Client: How does a nanobody grip a site that mixes acids, arginines and greasy side chains? Each charge it buries needs a partner to replace water. My target is a VOC family protein from Actinomycetes.

Target: MASRHRTPRGPEVVLSTGASSALLVIYTERLDACHDFYCGLGLELVREQHGSGPVHYAVELAGGMVLELYPARPGHATGRLRLGFTVPASDRFRGGEHRLSDPDGRVVVVEVIEGP

Starting nanobody: QVQLVESGGGLVQAGDSLRLSCAASGRTISDYDMGWFRQALGKEREFVAVISALDGSTYYTDSVKGRFTISRDNAKNTVYLQMNSLKPEDTAVYYCARWSVGLTEDIDILRWVDYWGQGTQVTVSS

Backbone model:
């Protein structure tokens, strides 16, 4: 096993307990393009609308975190992010790590898990 | 779902002008970087021009700079390539391209094209 981890004080790795990621919302002025981009990673973002609120897109990732894309007012988009996803191999994604930019210039790193 | 359809190609003489159109259907083009590639017989497909969705800035391959102009009309959901002072070496099939990946200097722009058009032939005779 190639161990790449922070070495905590003491004899064992210390992991956060009792906390986990539940929701990430990205606001964008380029909703259709962002939807296409994140779906192109294999994230099947589904169209939703709650009451009289705006149309948006959502997907639940492995591990339970929900990723959402929402329309933003001009100048009120989510700013700079660096996001990482691990995805299964596909025709578009083969082998290794891919460093991409989403339509708004956010850094998106994709690590591909190859099957047998 | 999304289709890109090029038109405006043809046979012309050196020095002539042509305007290529790329009509998009399915989604509007306003959010997407759009561009043109070309492929001459027996050669690899090469980048020609791109127009940014973010700020409308344009970039051209050196061999067409000053002669070709890319533009877009979001109301008509159409991208154009104005080709002036055509030369025999511009002879190729011209393809419209769309990206949902943000274009940076380090990205392989050919690999990350989302959708291609069917192509339109431009032939420039001497």
């Amino acid at each position: 096993m190639a161990s790449r981890h922070r070495t905590p004080r003491g004899p064992e790795v210390v992991l956060s307990t009792g906390a986990s990621s539940a929701l990430l919302v990205i606001y964008t002025e380029r909703l259709d393009a962002c939807h296409d981009f994140y779906c192109g990673l294999g994230l099947e973002l589904v169209r939703e609308q709650h009451g009289s609120g705006p149309v948006h897109y959502a997907v639940e990732l492995a591990g339970g975190m929900v990723l959402e894309l929402y329309p933003a007012r001009p100048g009120h988009a989510t700013g700079r992010l660096r996001l990482g996803f691990t995805v299964p191999a596909s025709d578009r994604f083969r082998g290794g790590e891919h460093r991409l930019s989403d339509p708004d210039g956010r850094v998106v790193v994709v690590e591909v898990i190859e099957g047998p | 779902q999304v289709q890109l359809v090029e038109s405006g190609g043809g046979l012309v003489q050196a020095g002539d002008s042509l305007r290529l159109s790329c009509a998009a259907s399915g989604r509007t083009i306003s959010d997407y970087d759009m561009g043109w590639f070309r492929q001459a017989l027996g050669k690899e497909r090469e980048f020609v021009a791109v127009i940014s969705a973010l700020d409308g800035s344009t970039y051209y391959t050196d061999s067409v700079k000053g002669r070709f102009t890319i533009s877009r009309d979001n109301a008509k959901n159409t991208v154009y390539l104005q080709m002036n002072s055509l030369k025999p070496e511009d002879t190729a099939v011209y393809y419209c391209a769309r990206w949902s990946v943000g274009l940076t200097e380090d990205i392989d722009i050919l690999r990350w094209v989302d959708y291609w058009g069917q192509g339109t032939q431009v032939t420039v005779s001497s």

Consultant: The start pairs binder Arg27 and Arg98 with target Asp36, and binder Asp114 with target Arg92, while CDR3 covers target Phe37, Phe93 and Leu100. Numbering is sequential along each chain, with no antibody scheme. All structures and binding effects here are computed, with no experimental test behind them.

Client: Taking the start as the template, what does the binder mutation L54Y do in CDR2?

Consultant: It ranks far lower. Leu54 only grazes target Arg30 and Pro103, yet with tyrosine there is no reliable binding pose. The ring may be too bulky for this spot.

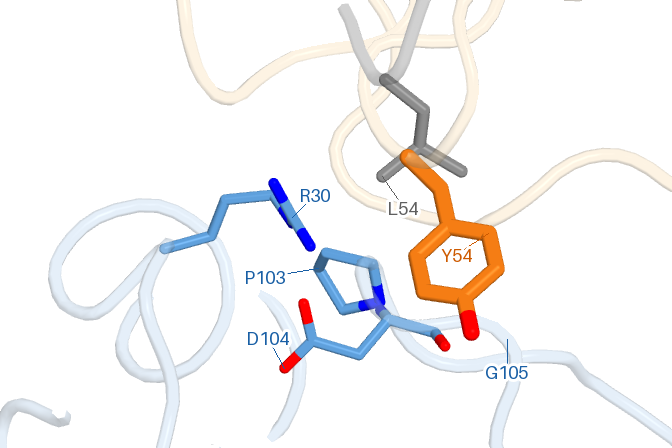
L54Y near target Arg30 and Pro103, with the old side chain gray, the new one orange and target residues blue. Dashes in these pictures mark polar contacts in a single prediction; the text counts only contacts that most of the models share.

Client: What about I107L with I109L in CDR3?

Consultant: This design ranks higher and becomes the template. Ile107 brushes target Leu100, while Ile109 and both new leucines make no lasting target contact. The contacts don't explain the gain, though altered branching might suit the loop's shape.

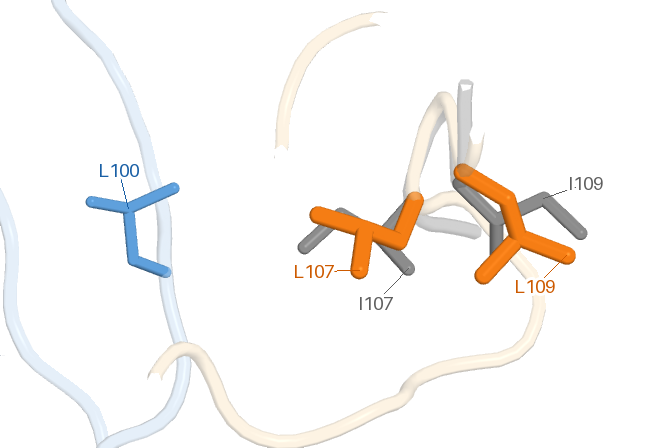
I107L and I109L, with target Leu100.

Client: And D31A in CDR1?

Consultant: That ranks far lower. Asp31 lies against target Arg30, and the alanine version has no dependable pose. Losing a negative charge beside that arginine is a plausible cause.

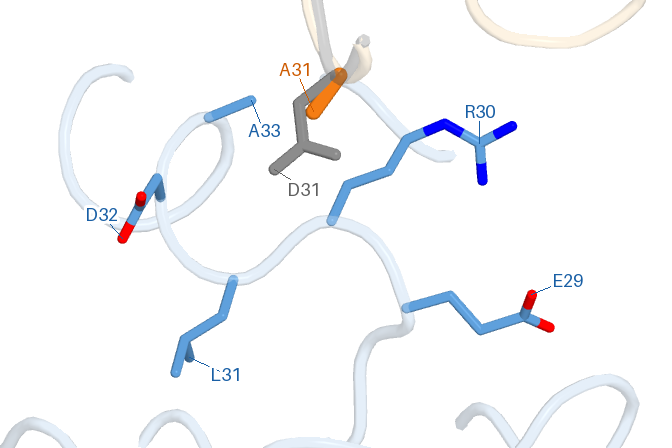
D31A beside target Glu29, Arg30 and Ala33.

Client: How does Y32K with L54F fare?

Consultant: Far lower, with the complex left uncertain. Binder Tyr32 rests on target Asp32 and Ala33 and hydrogen bonds to Asp36 and the Asp32 backbone. Lysine suits those acids in charge but lacks the flat ring. Phenylalanine also puts a ring where Leu54 meets target Arg30, so either mutation could be responsible.

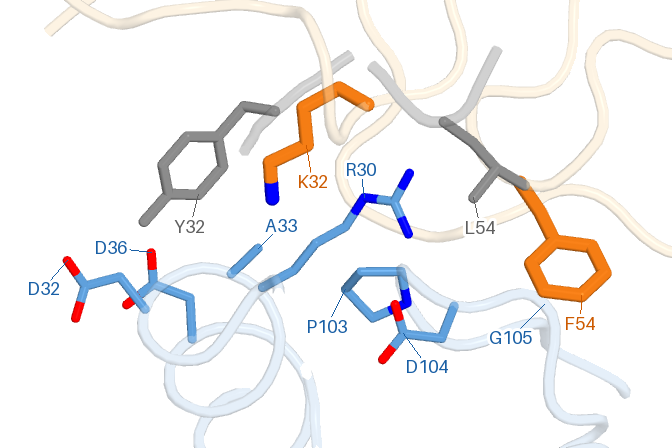
Y32K and L54F, with target Arg30, Asp32, Ala33 and Asp36.

Client: What happens with A53E, V101L and R111E?

Consultant: The trio ranks far lower and has no convincing pose. In the template, Ala53's backbone bonds to target Arg30, Val101 sits against target Phe37, and Arg111 bonds to the backbone of target Arg92. Two new acids or a crowded leucine could disturb these contacts, but their effects can't be separated.

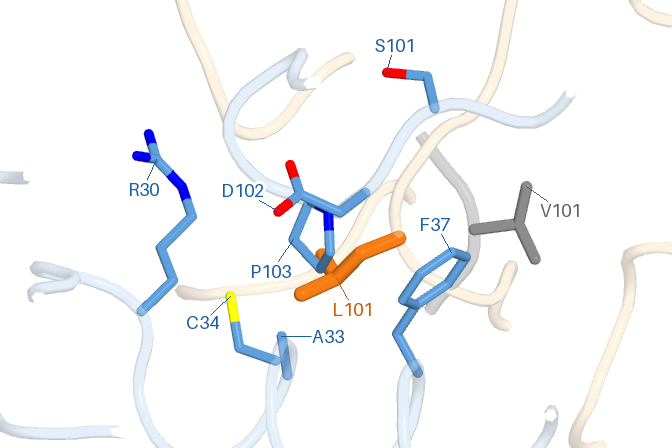
V101L laid onto the template's pose, near target Ala33, Phe37 and Pro103.

Client: Next, A53G, W99T and W112L?

Consultant: Together they rank higher, giving a new template. Gly53 loses the backbone bond to target Arg30, and Thr99 skims target Arg92, where Trp99 had no stable contact. Leu112 gives up tryptophan's contact with target Leu100, keeps Arg92 and Phe93, and adds a backbone hydrogen bond to Arg92.

Elsewhere, binder Leu54 reaches target Asp104, binder Ser100 bonds to the target Phe37 backbone, and binder Arg111 shifts its backbone partner from target Arg92 to Asp91. Smaller side chains may let the loops settle, though no single mutation can take the credit.

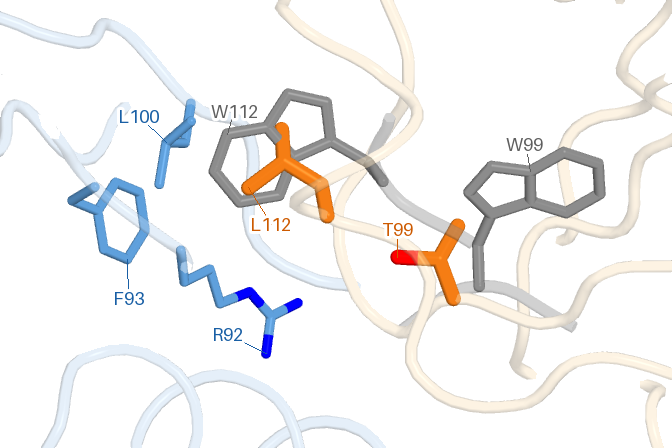
W112L and W99T, with target Arg92, Phe93 and Leu100.

Client: What comes of D33S with L110R?

Consultant: The pair ranks higher and is carried forward. Neither position holds a contact with the target before or after. The binder becomes more positive, which might suit the site's acids, but that is conjecture.

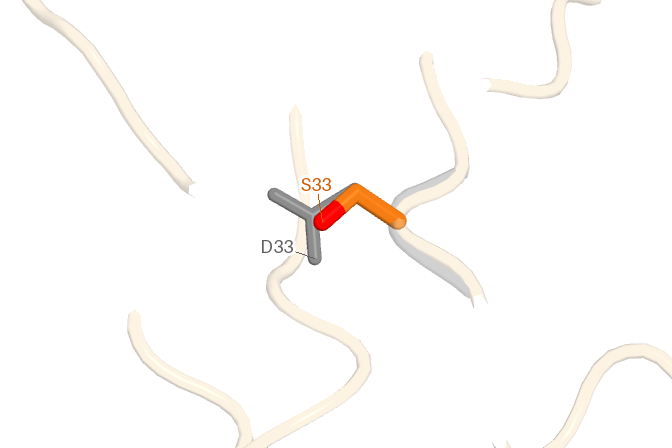
D33S, with no target residue close enough to draw.

Client: And S30K in CDR1?

Consultant: It ranks higher, so it joins the template. Neither serine nor lysine steadily touches the target, but nearby binder Tyr32 regains its hydrogen bond to the target Asp32 backbone. The benefit may be indirect, through loop position or charge.

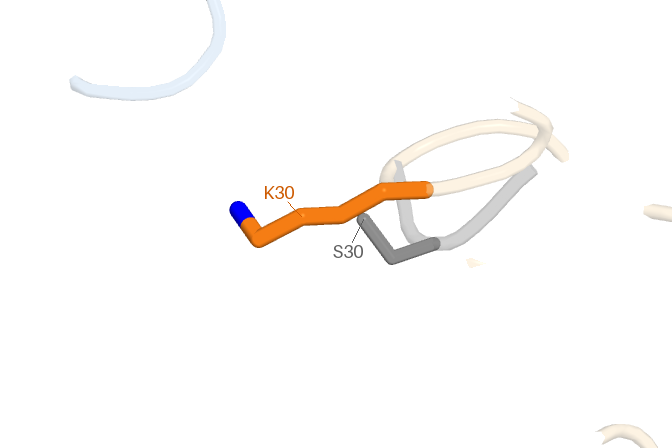
S30K, with no target residue near enough to show.

Client: Suppose D31I is combined with L54Y?

Consultant: The design ranks far lower, without a trustworthy pose. Asp31 now forms a salt bridge with target Arg30, which isoleucine cannot make, and tyrosine replaces the leucine touching target Asp104. Both echo earlier single mutations that ranked lower.

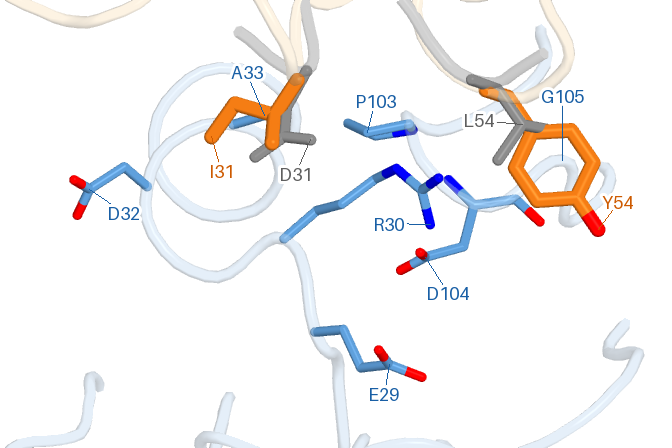
L54Y and D31I, with target Arg30, Pro103 and Asp104.

Client: How about D31V with V101M?

Consultant: Far lower again, and the binder's placement is unresolved. Valine removes the acid facing target Arg30, while methionine puts a longer chain against target Phe37. The lost charge might be enough, so this says little about methionine.

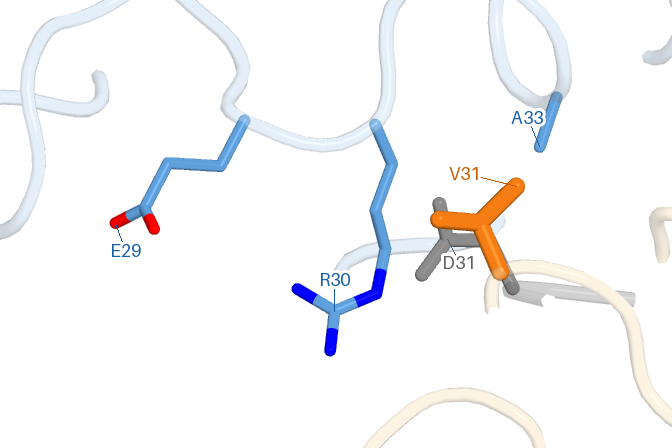
D31V near target Glu29, Arg30 and Ala33.

Client: Where does Y32L with G102A land?

Consultant: It ranks lower. Leu32 still touches target Ala33 but loses tyrosine's hydrogen bonds to target Asp32 and Asp36. Ala102 keeps the backbone pairing with target Ser101 and also nestles against it. Binder Leu103 joins that pairing, and binder Asp106 bonds to target His98. These additions apparently don't repay the loss of tyrosine.

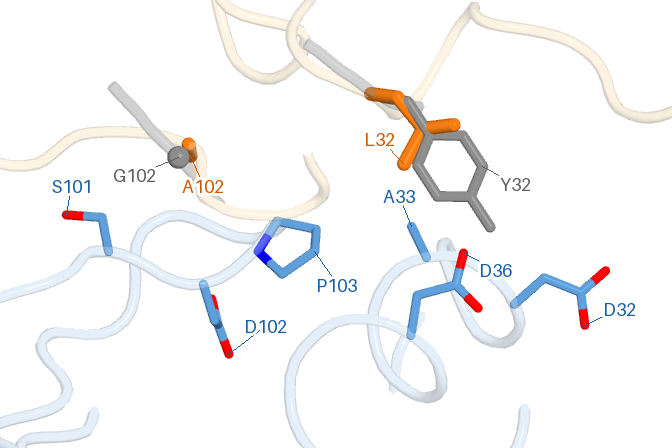
Y32L and G102A, with target Asp32, Asp36 and Ser101.

Client: What of R27N, S100D and V101I?

Consultant: That combination ranks far lower. Asn27 loses arginine's salt bridge to target Asp36. Asp100 keeps serine's contacts with target Asp36 and Phe37 and bridges to Arg92, while Ile101 extends from target Phe37 to Arg92 and Phe93. However, binder Asp114 loses its bridge to that arginine, and binder Leu112 stops packing on it. The new acid may be displacing an existing partner.

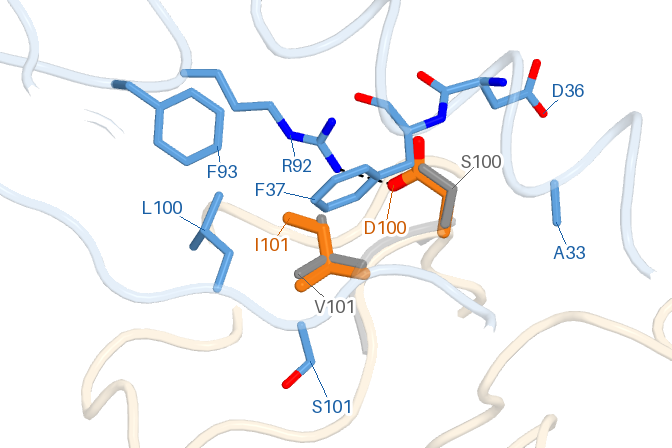
S100D and V101I, with target Asp36, Phe37, Arg92 and Phe93.

Client: And L54I with L112W?

Consultant: This one ranks lower. Ile54 trades target Asp104 for Gly105 and a backbone bond to Arg30. Trp112 covers more of the target, adding Leu41 and Leu100, but loses leucine's backbone bond to Arg92, which binder Arg111 now makes. Binder Tyr32 also loses its bond to the target Asp32 backbone. Broader contact need not mean a better predicted fit.

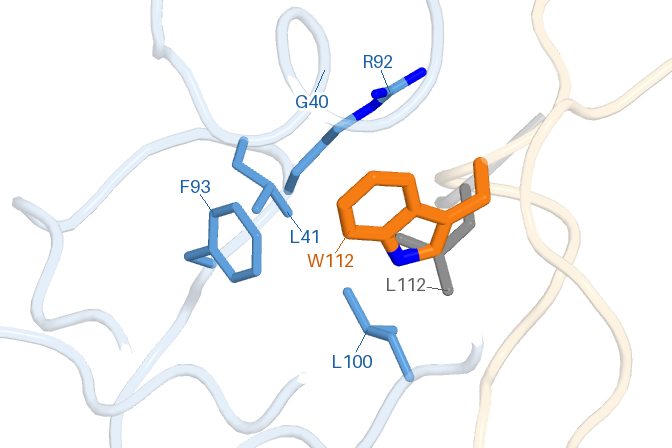
L112W among target Leu41, Arg92, Phe93 and Leu100.

Client: What do S100N and D114P do?

Consultant: They rank far lower, and no clear pose emerges. Asparagine may crowd the space Ser100 fills against target Asp36 and Phe37. Proline removes the charge that pairs with target Arg92 and constrains the loop's backbone.

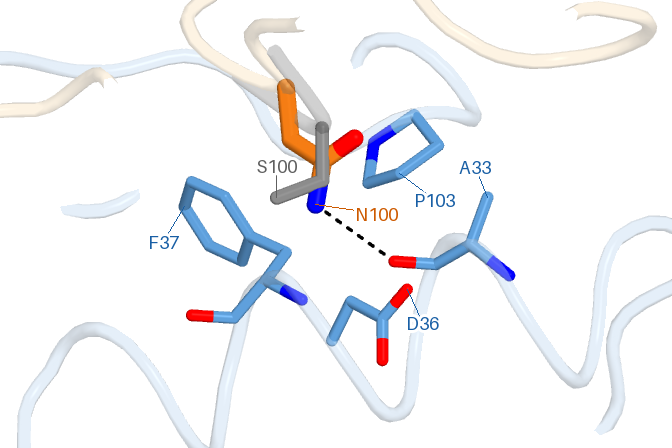
S100N beside target Asp36 and Phe37.

Client: How do Y32L, L103E and T104S turn out?

Consultant: Far lower, with no well-defined complex. Tyrosine's hydrogen bonds go, an acid replaces the leucine skirting target Ser101, and serine trims the threonine resting on target Leu100. The earlier Y32L design keeps a pose, so the CDR3 mutations probably add to the damage.

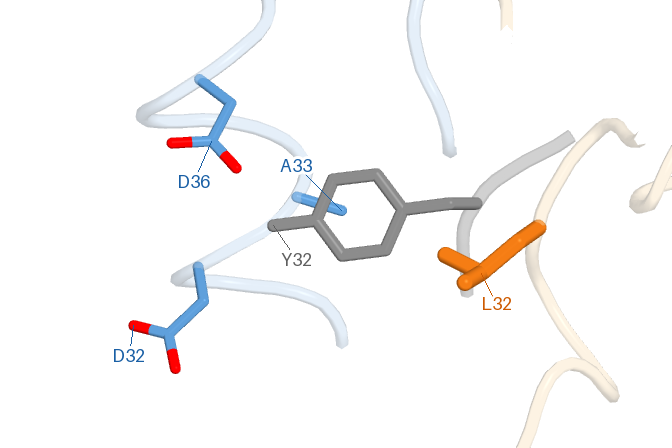
Y32L with target Asp32, Ala33 and Asp36.

Client: And S100D with L107D?

Consultant: The result ranks far lower. Asp107 loses leucine's light contact with target Arg99 and Leu100. Asp100 drops serine's bond to the target Phe37 backbone and again takes target Arg92 while binder Asp114 loses it. It also sits against target Asp36, where like charges may repel.

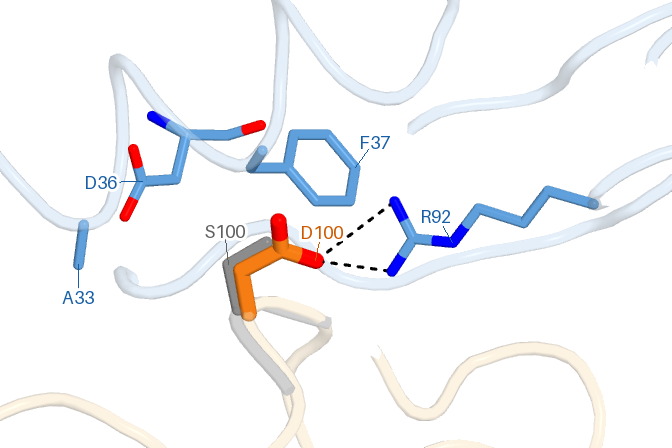
S100D with target Asp36, Phe37 and Arg92.

Client: Which design is best overall?

Consultant: The template completed by S30K, which also carries D33S, A53G, W99T, I107L, I109L, L110R and W112L. It ranks far higher than the start, with a confidently predicted interface.

Final nanobody: QVQLVESGGGLVQAGDSLRLSCAASGRTIKDYSMGWFRQALGKEREFVAVISGLDGSTYYTDSVKGRFTISRDNAKNTVYLQMNSLKPEDTAVYYCARTSVGLTEDLDLRRLVDYWGQGTQVTVSS

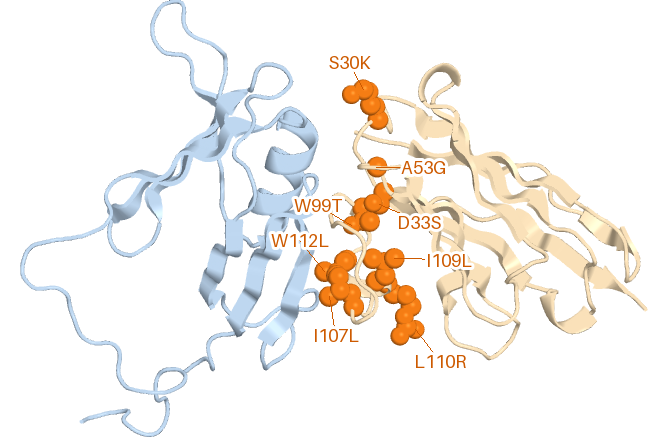
The final complex, target pale blue and binder pale orange, with side chains that differ from the start as orange spheres.

Client: So what does this target want from a binder?

Consultant: The predictions favor matched charges around compact packing. Target Asp36 pairs with binder Arg27 and Arg98 and accepts a hydrogen bond from binder Tyr32. Target Arg30 and Arg92 each take an acid, binder Asp31 and Asp114. In CDR3, small Ser100 and Val101 fit against target Phe37, Gly102 pairs backbones with target Ser101, Thr104 meets target Leu100, and Leu112 covers target Arg92 and Phe93.

They disfavor a ring at binder position 54 and loss of the acid at 31. Less certainly, since those mutations come in combinations, they argue against replacing binder Tyr32 or putting an acid at 100. Loop positions with no target contact are worth varying, as several predicted gains arise there.